# Tuning a minibinder against a bacterial aldo/keto reductase

Target, a bacterial aldo/keto reductase: MSNPDSQPGKGTQPRIPLNDGTTMPQLGLGVWRTPADETADIVRYAADAGYLAVDTAAIYKNEEGVGDGLADRPGIYVTTKLWNDDQGYDATMRAFETSLRKLRREVLDLYLIHWPRAAEGRFVETWKAMVALQKDGRVRSIGVSNFRPEDLDRVIAATGVVPAVNQIELHPRFQQRALRAFHEKHGIRTESWSPLGQGQVLEDPVIAEIGRKYGKTPAQVVIRWHLDSGLIVIPKSVTPKRIVENISVFDFALDAEDMRRIAGLDRADGRIGPDPATF

Starting binder, 92 residues: MKSFFDGPNTPRGRVRAKLDELKDEKGLEFLKEIFKKNDLPLGPEAEKNPDLLVSHLLFFVREALNMDDVDPDADPEDVVEALLEVVEERFL

Predicted starting complex, target first:
Amino acid sequence: MSNPDSQPGKGTQPRIPLNDGTTMPQLGLGVWRTPADETADIVRYAADAGYLAVDTAAIYKNEEGVGDGLADRPGIYVTTKLWNDDQGYDATMRAFETSLRKLRREVLDLYLIHWPRAAEGRFVETWKAMVALQKDGRVRSIGVSNFRPEDLDRVIAATGVVPAVNQIELHPRFQQRALRAFHEKHGIRTESWSPLGQGQVLEDPVIAEIGRKYGKTPAQVVIRWHLDSGLIVIPKSVTPKRIVENISVFDFALDAEDMRRIAGLDRADGRIGPDPATF
Amino acid sequence: MKSFFDGPNTPRGRVRAKLDELKDEKGLEFLKEIFKKNDLPLGPEAEKNPDLLVSHLLFFVREALNMDDVDPDADPEDVVEALLEVVEERFL
């Protein structure tokens, strides 16, 4: 049994250092497809349940709900993302102001380019706007999502500024080993979206067996795997029971054999979401 | 290689097959209208490729059902029915 009582402060959630000298919570709540009229209640419920971070985006159409639900919680870490149609320097500046107003924040914690859209050729100018926002103290940390190594190389070469985070599809059937190695080499943190693979790994016999070993659900095992892998993870749920279950992951840890067994679940055809090369 | 999660008899595989039937019967422009009607993102490569549109639609349909919240012990027939209902009632 890994040793929850040897961890600093029971219930203390880990924070991950970023390459800009700040930290962020390793676990947060994802709110993609959370209905706009339910979002404030859901994020408030999650904050009451102990979540320290919320991940949203302009395209989710629920940033106002996040802002309303967290109005009394200025310490909750908030991420949002610039949508594809708003790429470009000036468009990014305008979209940022809109997102910040909806979130009811004076400073945003983390701002991401949602997709590179490399064929449209505007993401380098978008990144320059992100760099300016951080330099001006409007955003604490800046990063990207769904960027490939060539996309990352281009924004780093153009600005000298390395993204703090690259948020990518990542789950036990799609472990992204090559891209994670690239991130580690360049000081970029990896953040997992669809961390439960839209439920696909929850019936896996290996995951279930590990769950029985610790008295945990398959979802808790998979979320713990992200944490023990050094990944930032944003599980989504709109069900109160699952919101609490998904954060009840700090009283155990996977051992080396567990990690080895989960590593074996990786598949060449494991991608379930859109491919950044063609989206 | 057939896997536990990806086989043609799994809920995901069965729903994929139904979306492939829709693709074959209705064609590319019908699929694109589903994306437009539902404010779903549509990339320039997916605009030209019905198989990519089906893959993306399957991803969005499963997200709309909140598949992460579905009990892993649920009856696969019930899961398929729920997913197809989402397709019919929320996307078509």
């Amino acid at each position: 049994m890994s040793n929850p009582d040897s961890q600093p402060g029971k219930g203390t959630q880990p924070r991950i250092p970023l390459n800009d000298g700040t930290t962020m919570p390793q676990l947060g709540l994802g709110v993609w497809r959370t209905p706009a009229d339910e979002t404030a209640d859901i994020v408030r419920y999650a904050a009451d349940a102990g979540y320290l971070a919320v991940d949203t985006a302009a395209i989710y159409k629920n940033e106002e709900g996040v802002g309303d639900g967290l109005a009394d919680r200025p310490g909750i870490y908030v991420t949002t993302k610039l949508w594809n149609d708003d790429q470009g320097y000036d468009a990014t500046m305008r979209a940022f102001e809109t997102s910040l107003r909806k979130l009811r924040r004076e400073v945003l914690d983390l701002y991401l380019i949602h997709w590179p859209r490399a064929a449209e050729g505007r993401f380098v100018e978008t990144w320059k706007a992100m760099v300016a926002l951080q330099k001006d103290g409007r955003v604490r940390s800046i990063g990207v999502s769904n960027f490939r190594p060539e996309d990352l190389d281009r924004v780093i070469a153009a600005t000298g500024v390395v993204p703090a985070v690259n948020q990518i599809e990542l789950h036990p059937r799609f472990q992204q080993r090559a891209l994670r190695a690239f991130h580690e080499k360049h000081g970029i943190r990896t953040e997992s979206w669809s961390p439960l693979g839209q439920g696909q790994v929850l019936e896996d016999p290996v995951i279930a067996e590990i769950g029985r070993k610790y008295g945990k659900t398959p979802a808790q095992v998979v979320i713990r795997w992200h944490l023990d892998s050094g990944l930032i993870v944003i599980p989504k749920s709109v069900t109160p029971k699952r919101i609490v279950e998904n954060i009840s992951v700090f009283d155990f840890a996977l051992d080396a054999e567990d990690m080895r067994r989960i590593a074996g679940l990786d598949r060449a055809d494991g991608r379930i979401g859109p491919d950044p090369a063609t989206f | 290689m057939k896997s536990f999660f990806d086989g043609p008899n799994t809920p995901r595989g069965r729903v994929r097959a139904k979306l492939d039937e829709l693709k074959d019967e209705k064609g590319l422009e019908f699929l694109k209208e589903i994306f437009k009607k539902n404010d779903l993102p549509l990339g320039p490569e997916a605009e030209k490729n019905p198989d990519l549109l089906v893959s993306h639609l399957l991803f969005f349909v499963r997200e709309a059902l909140n598949m992460d919240d579905v009990d892993p012990d649920a009856d696969p027939e019930d899961v398929v029915e729920a997913l197809l209902e989402v397709v019919e009632e929320r996307f078509l």

The binder's fourth helix lies across a partly aromatic target surface formed by W32, W193, I272, P274 and F279, beside the polar Q198 and the positively charged R33 and K236. Binder loops reach outward to the target's R173, R267 and the stretch from S237 to R242.

All structures and binding effects here are model predictions, and experiments might show otherwise. Each variant is compared with the parent sequence, meaning the best design so far.

## The fourth and fifth helices

Problem: Binder R62 hydrogen-bonds to target Q198. Might the R62F variant be expected to bind more poorly?

Solution: No, it is predicted to bind better, and it becomes the parent sequence. F62 only grazes Q198, while at target E203 a hydrogen bond from binder S3 appears and packing by F4 disappears. An aromatic group may suit position 62, though the contacts do not show why.

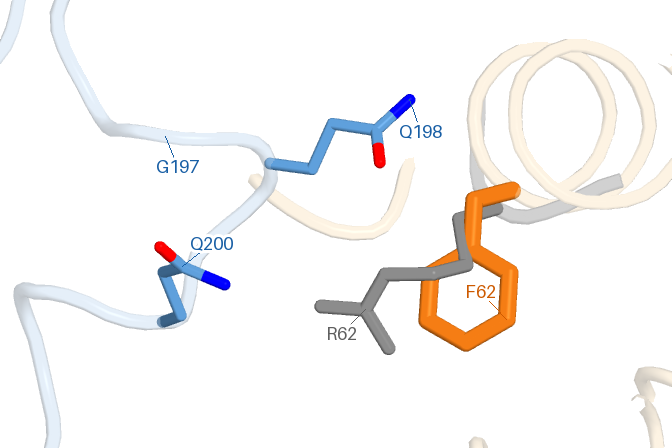
R62F beside target G197, Q198 and Q200, with the old side chain gray, the new one orange and target residues blue. Each close-up shows one of several predicted models, with close polar atoms joined by dashes; only those that persist from model to model count as bonds in the text.

Problem: Binder L52, in the fourth helix, has no lasting target contact. If your budget covers only improvements, does L52I qualify?

Solution: It doesn't; predicted binding is about flat, and L52 stays. I52 also makes no steady contact, so this exchange of similar hydrophobic residues probably matters little.

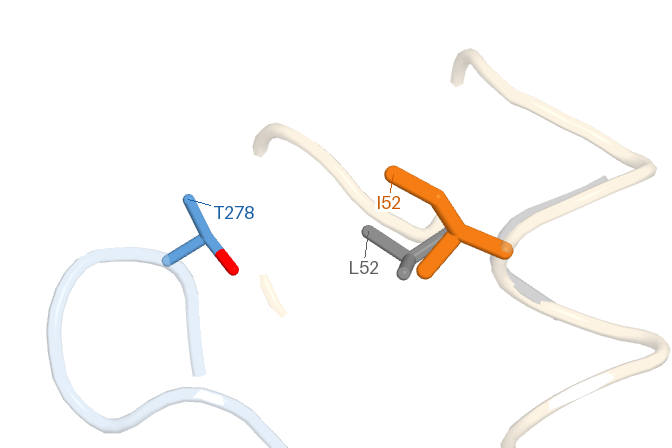
L52I with target T278.

Problem: Binder F91, in the fifth helix, just brushes target R33. Is binding gained or reduced with F91K?

Solution: Greatly reduced, in the model. K91 has no steady target partner, and the binder's N-terminal loop trades contacts at target E203 and G199 for R173, R267 and R271. The phenylalanine may support the binder's own fold.

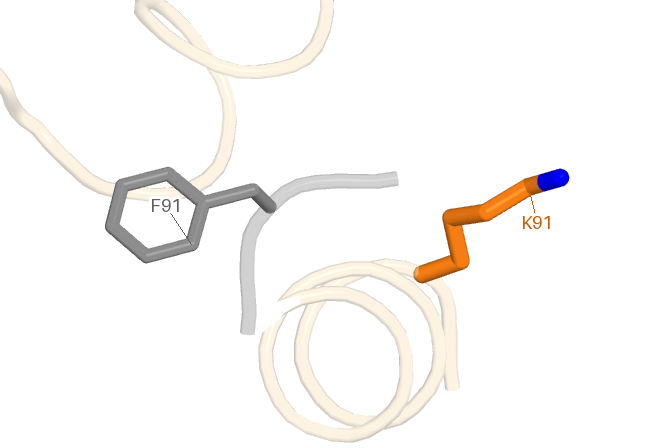
F91K, with the old binder laid onto the new pose and no target residue close enough to draw.

Problem: Binder A64, in the fourth helix, also lightly touches target R33. After A64I, does the binder hold on more or less tightly?

Solution: Far less tightly, the prediction says. I64 still only skims R33, but the binder shifts on the target. A larger, branched side chain may not fit the original arrangement.

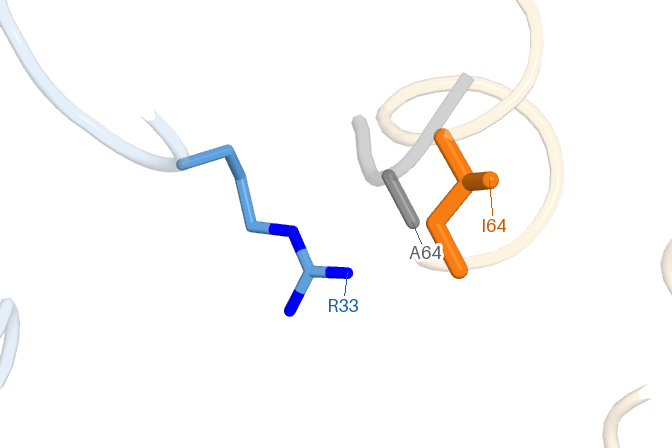
A64I beside target R33.

Problem: Binder E63 rests against target W32 and R33, hydrogen-bonds to Q198 and forms a salt bridge with K236. Can you tell whether binding gets worse or better with E63T?

Solution: Much worse, by prediction, and the binder can no longer be placed reliably. Threonine is shorter and uncharged, so it probably cannot replace glutamate's links to K236 and Q198.

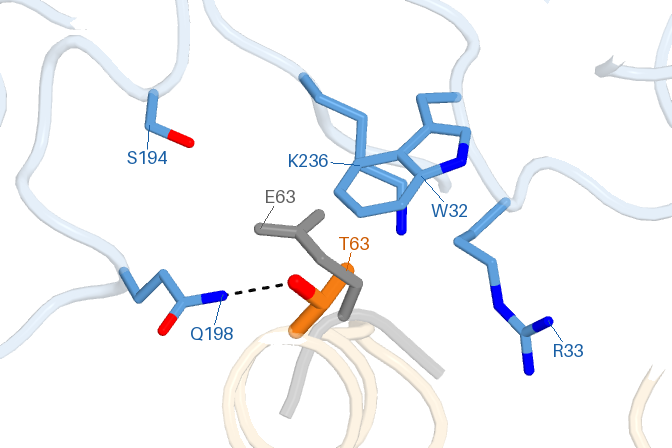
E63T among target W32, R33, S194, Q198 and K236.

Problem: Binder F62 makes only glancing contact with target Q198. Would ordering F62S give you a better binder?

Solution: No, a worse one is expected. S62 touches Q198 just as lightly. Since phenylalanine outperforms both arginine and serine, hydrophobic bulk may be what helps here.

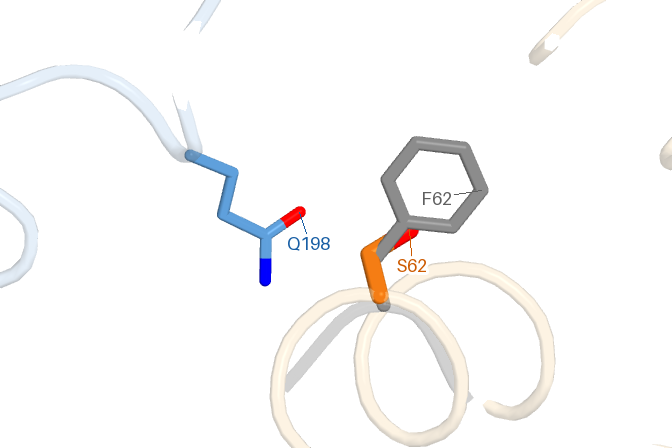
F62S beside target Q198.

Problem: Binder F59 nestles among target W193, Q198, I272, G273 and P274, and its backbone hydrogen-bonds to Q198. Might F59I bind more poorly?

Solution: Yes, far poorer binding is expected, with no dependable bound arrangement. Isoleucine is still hydrophobic, but this pocket probably needs the reach and flat face of a ring.

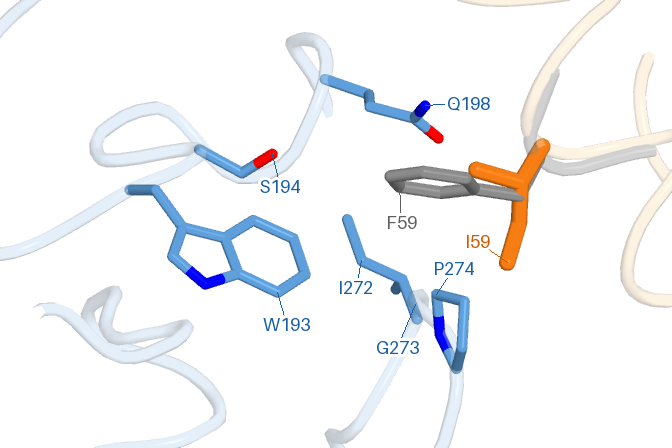
F59I laid onto the earlier design's pose, with target W193, S194, Q198, I272, G273 and P274.

Problem: Binder R90 sits near the similarly charged target R33, which binder F91 brushes. Does the double swap R90E and F91E earn a place in a budget reserved for improvements?

Solution: It doesn't; computed binding goes down. Neither glutamate settles against the target, despite having the opposite charge to R33. Losing F91 may be the cost, as with F91K, but these two swaps cannot be separated.

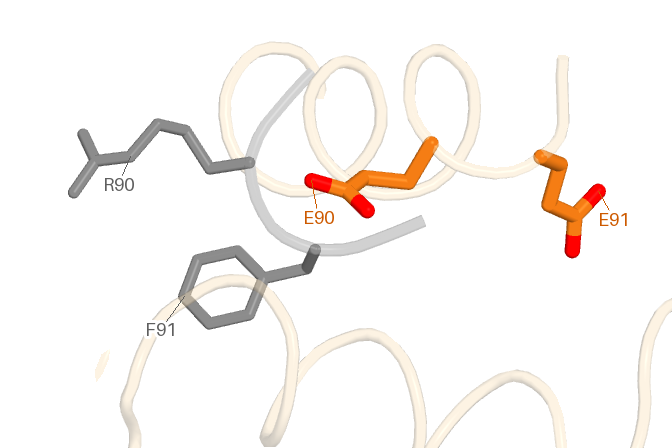
R90E and F91E, with the old binder laid onto the new pose and no target residue within drawing range.

## Around the rim of the site

Problem: Binder D20, in the first helix, and V80, in the fifth, have no steady target contacts. Is binding gained or reduced with D20E and V80F together?

Solution: Gained, in the model, and both swaps join the parent sequence. Neither new residue engages the target. Binder F4 now lies against target R173 and R267 and pairs its backbone with D269, but similar rearrangements accompany poorer variants. The contacts leave the gain unexplained, and neither swap can be credited alone.

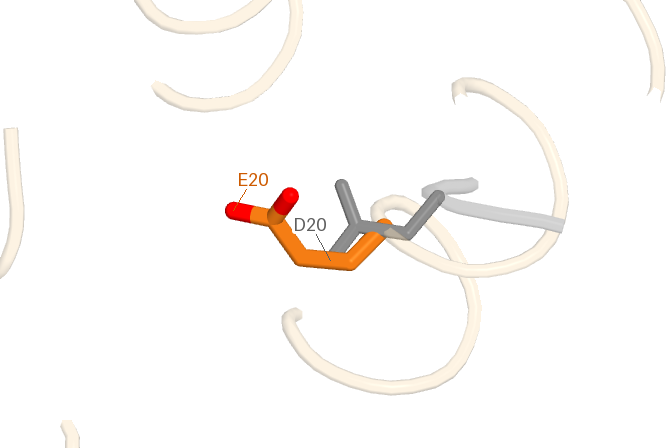
D20E, with no target residue near enough to show.

Problem: Binder R12, in the first helix, leans on target Q200 and I272. After R12N, is binding more or less avid?

Solution: Less avid, according to the prediction. N12 loses those contacts, and the binder's N-terminal loop returns to target E203 and G199. Asparagine is probably too short to span the gap.

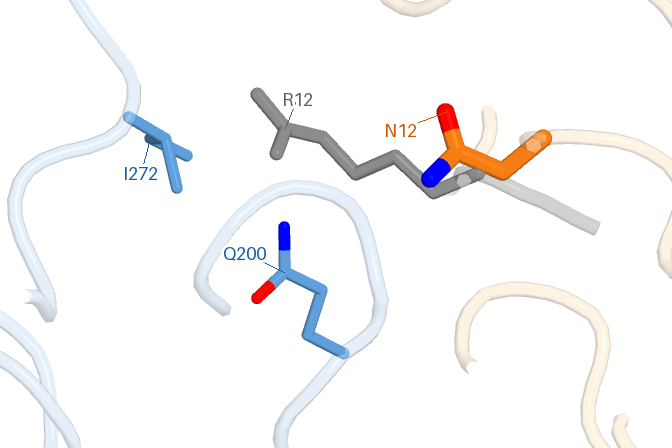
R12N with target Q200 and I272.

Problem: Binder loop residue D69 hydrogen-bonds with target S237, V238, T239 and R242. Can you tell whether D69K makes binding worse or better?

Solution: Worse, the model suggests. K69 rests on V238 and T239 without the hydrogen bonds. Lysine cannot accept such bonds through its side chain, and its charge may be unwelcome near R242.

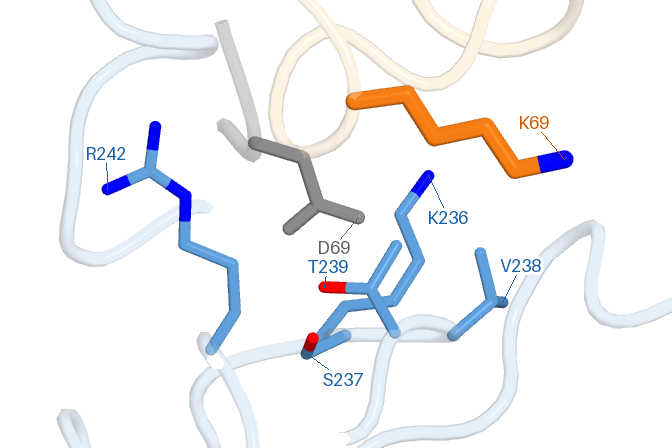
D69K with target K236, S237, V238, T239 and R242.

Problem: Binder L65, at the end of the fourth helix, has no persistent target contact. Would ordering L65A get you a better binder?

Solution: Yes, a better one is predicted, and L65A is carried forward. A65 stays clear of the target, but binder E63 gains a backbone hydrogen bond to target K236, and binder D39 meets target K61. The smaller side chain may let the helix settle more favorably.

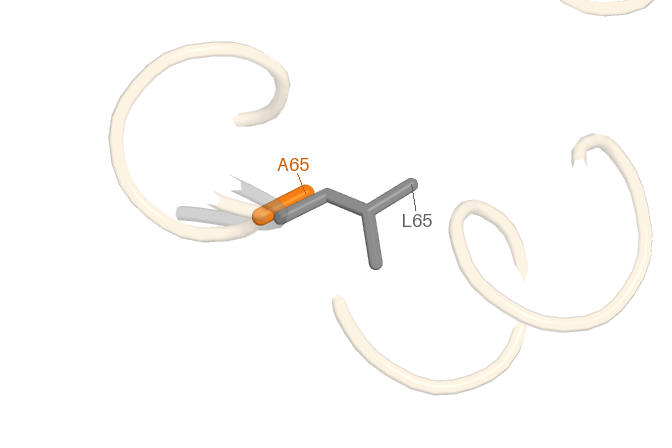
L65A, with no target residue close enough to draw.

## The target's C-terminal end and the binder's loops

Problem: Binder E45, in the third helix, lies against target T278. Might E45A be expected to bind more poorly?

Solution: No, modelled binding is similar, and the parent sequence keeps E45. A45 still touches T278, suggesting that this contact does not need a charge.

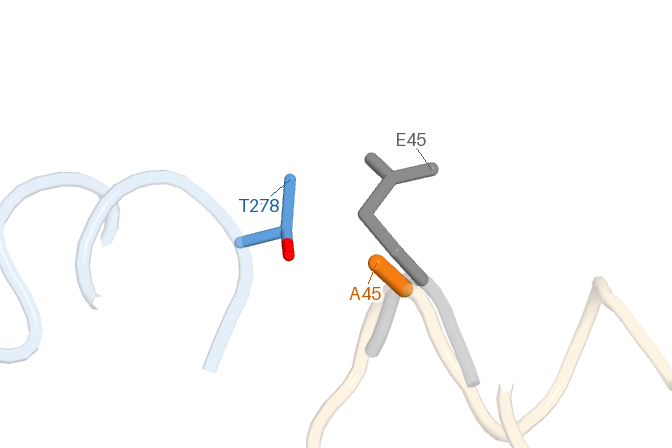
E45A beside target T278.

Problem: Binder loop residue G43 grazes target R117 and F279. With funds only for improvements, does G43S qualify?

Solution: It qualifies; predicted binding goes up, and the swap enters the parent sequence. S43 hydrogen-bonds to the backbone of target T278 and sits against F279. Binder F60 also reaches F279, and binder R12 bonds to the backbone of target I272. Serine probably helps by adding a small polar anchor where glycine has no side chain.

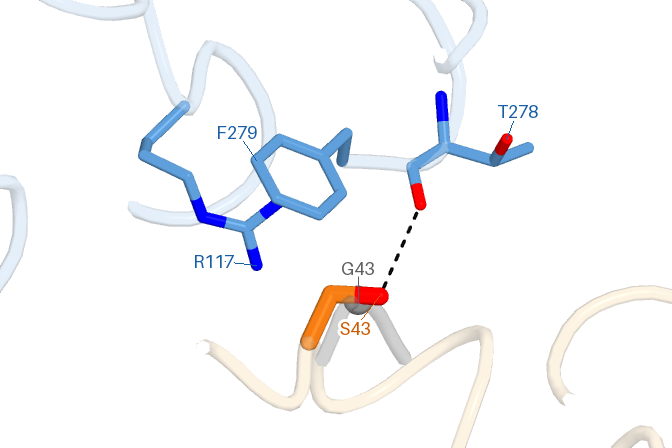
G43S with target R117, T278 and F279.

Problem: In the binder's loops, L40 skims target R33 and D71 has no steady target partner. Is binding gained or reduced with L40N and D71M together?

Solution: Sharply reduced, as computed. N40 hydrogen-bonds to R33, but the binder shifts and its F4 loses target R173, R267 and D269. Either swap could be responsible, and the new bond apparently cannot offset the disruption.

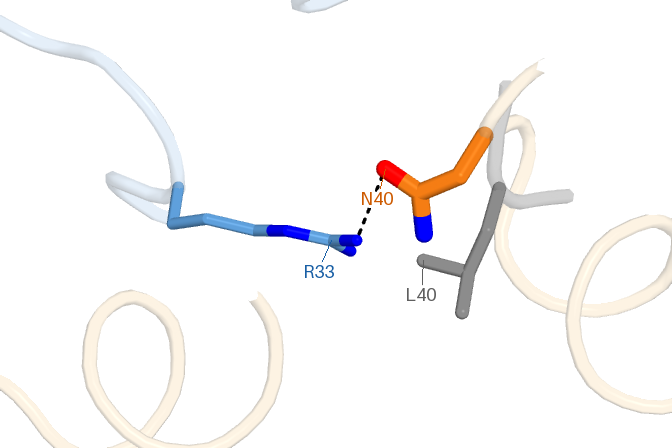
L40N beside target R33.

Problem: Binder F4, in the N-terminal loop, presses against target R173, R267 and D269 and shares a backbone hydrogen bond with D269. After F4D, does the binder hold more or less tightly?

Solution: Less tightly, in the prediction. D4 barely reaches R267 and forms no salt bridge with either arginine. This patch seems to favor a broad packing surface over a small opposite charge, perhaps partly because the acidic D269 is nearby.

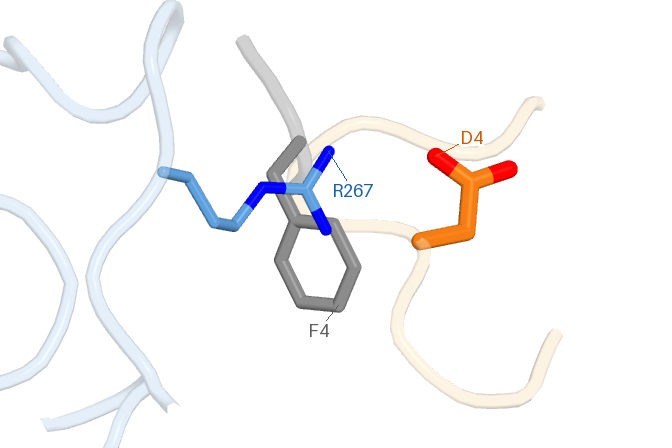
F4D with target R267, the old binder laid onto the new pose.

## The whole interface

The best design combines R62F, D20E, V80F, L65A and G43S. Its interface is modelled confidently, and it is predicted to bind far better than the starting binder.

Final sequence: MKSFFDGPNTPRGRVRAKLEELKDEKGLEFLKEIFKKNDLPLSPEAEKNPDLLVSHLLFFVFEAANMDDVDPDADPEDVFEALLEVVEERFL

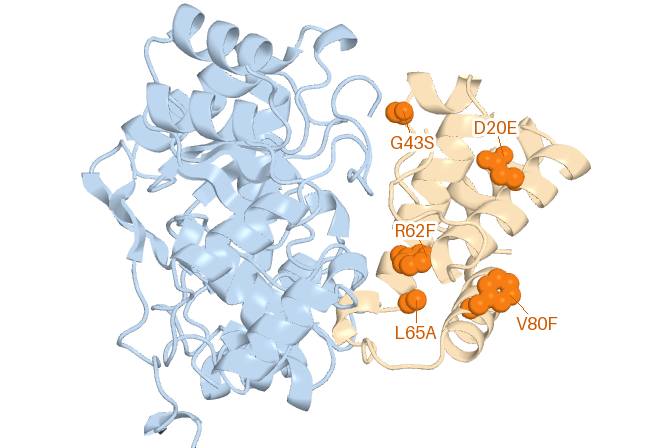
The final complex, with the target pale blue, the binder pale orange and side chains that differ from the start as orange spheres.

The predictions favor a binder built around an aromatic ring at position 59, against target W193, I272 and P274, and a glutamate at 63, reaching target Q198 and K236. Around these, they favor aspartate at 69 for the target's S237 to R242 stretch, a long arginine at 12 for Q200 and I272, and serine at 43 for T278 and F279. Phenylalanine suits binder position 4, against target R173 and R267, and position 62, which ends up against target Q198 and Q200.

Binder residues with little target contact matter too: the models prefer alanine at 64 and 65 and phenylalanine at 91. They argue against shortening the central side chains, reversing the charge at 69, adding bulk at 64, or trading an aromatic ring for an acid merely because a target arginine lies close by.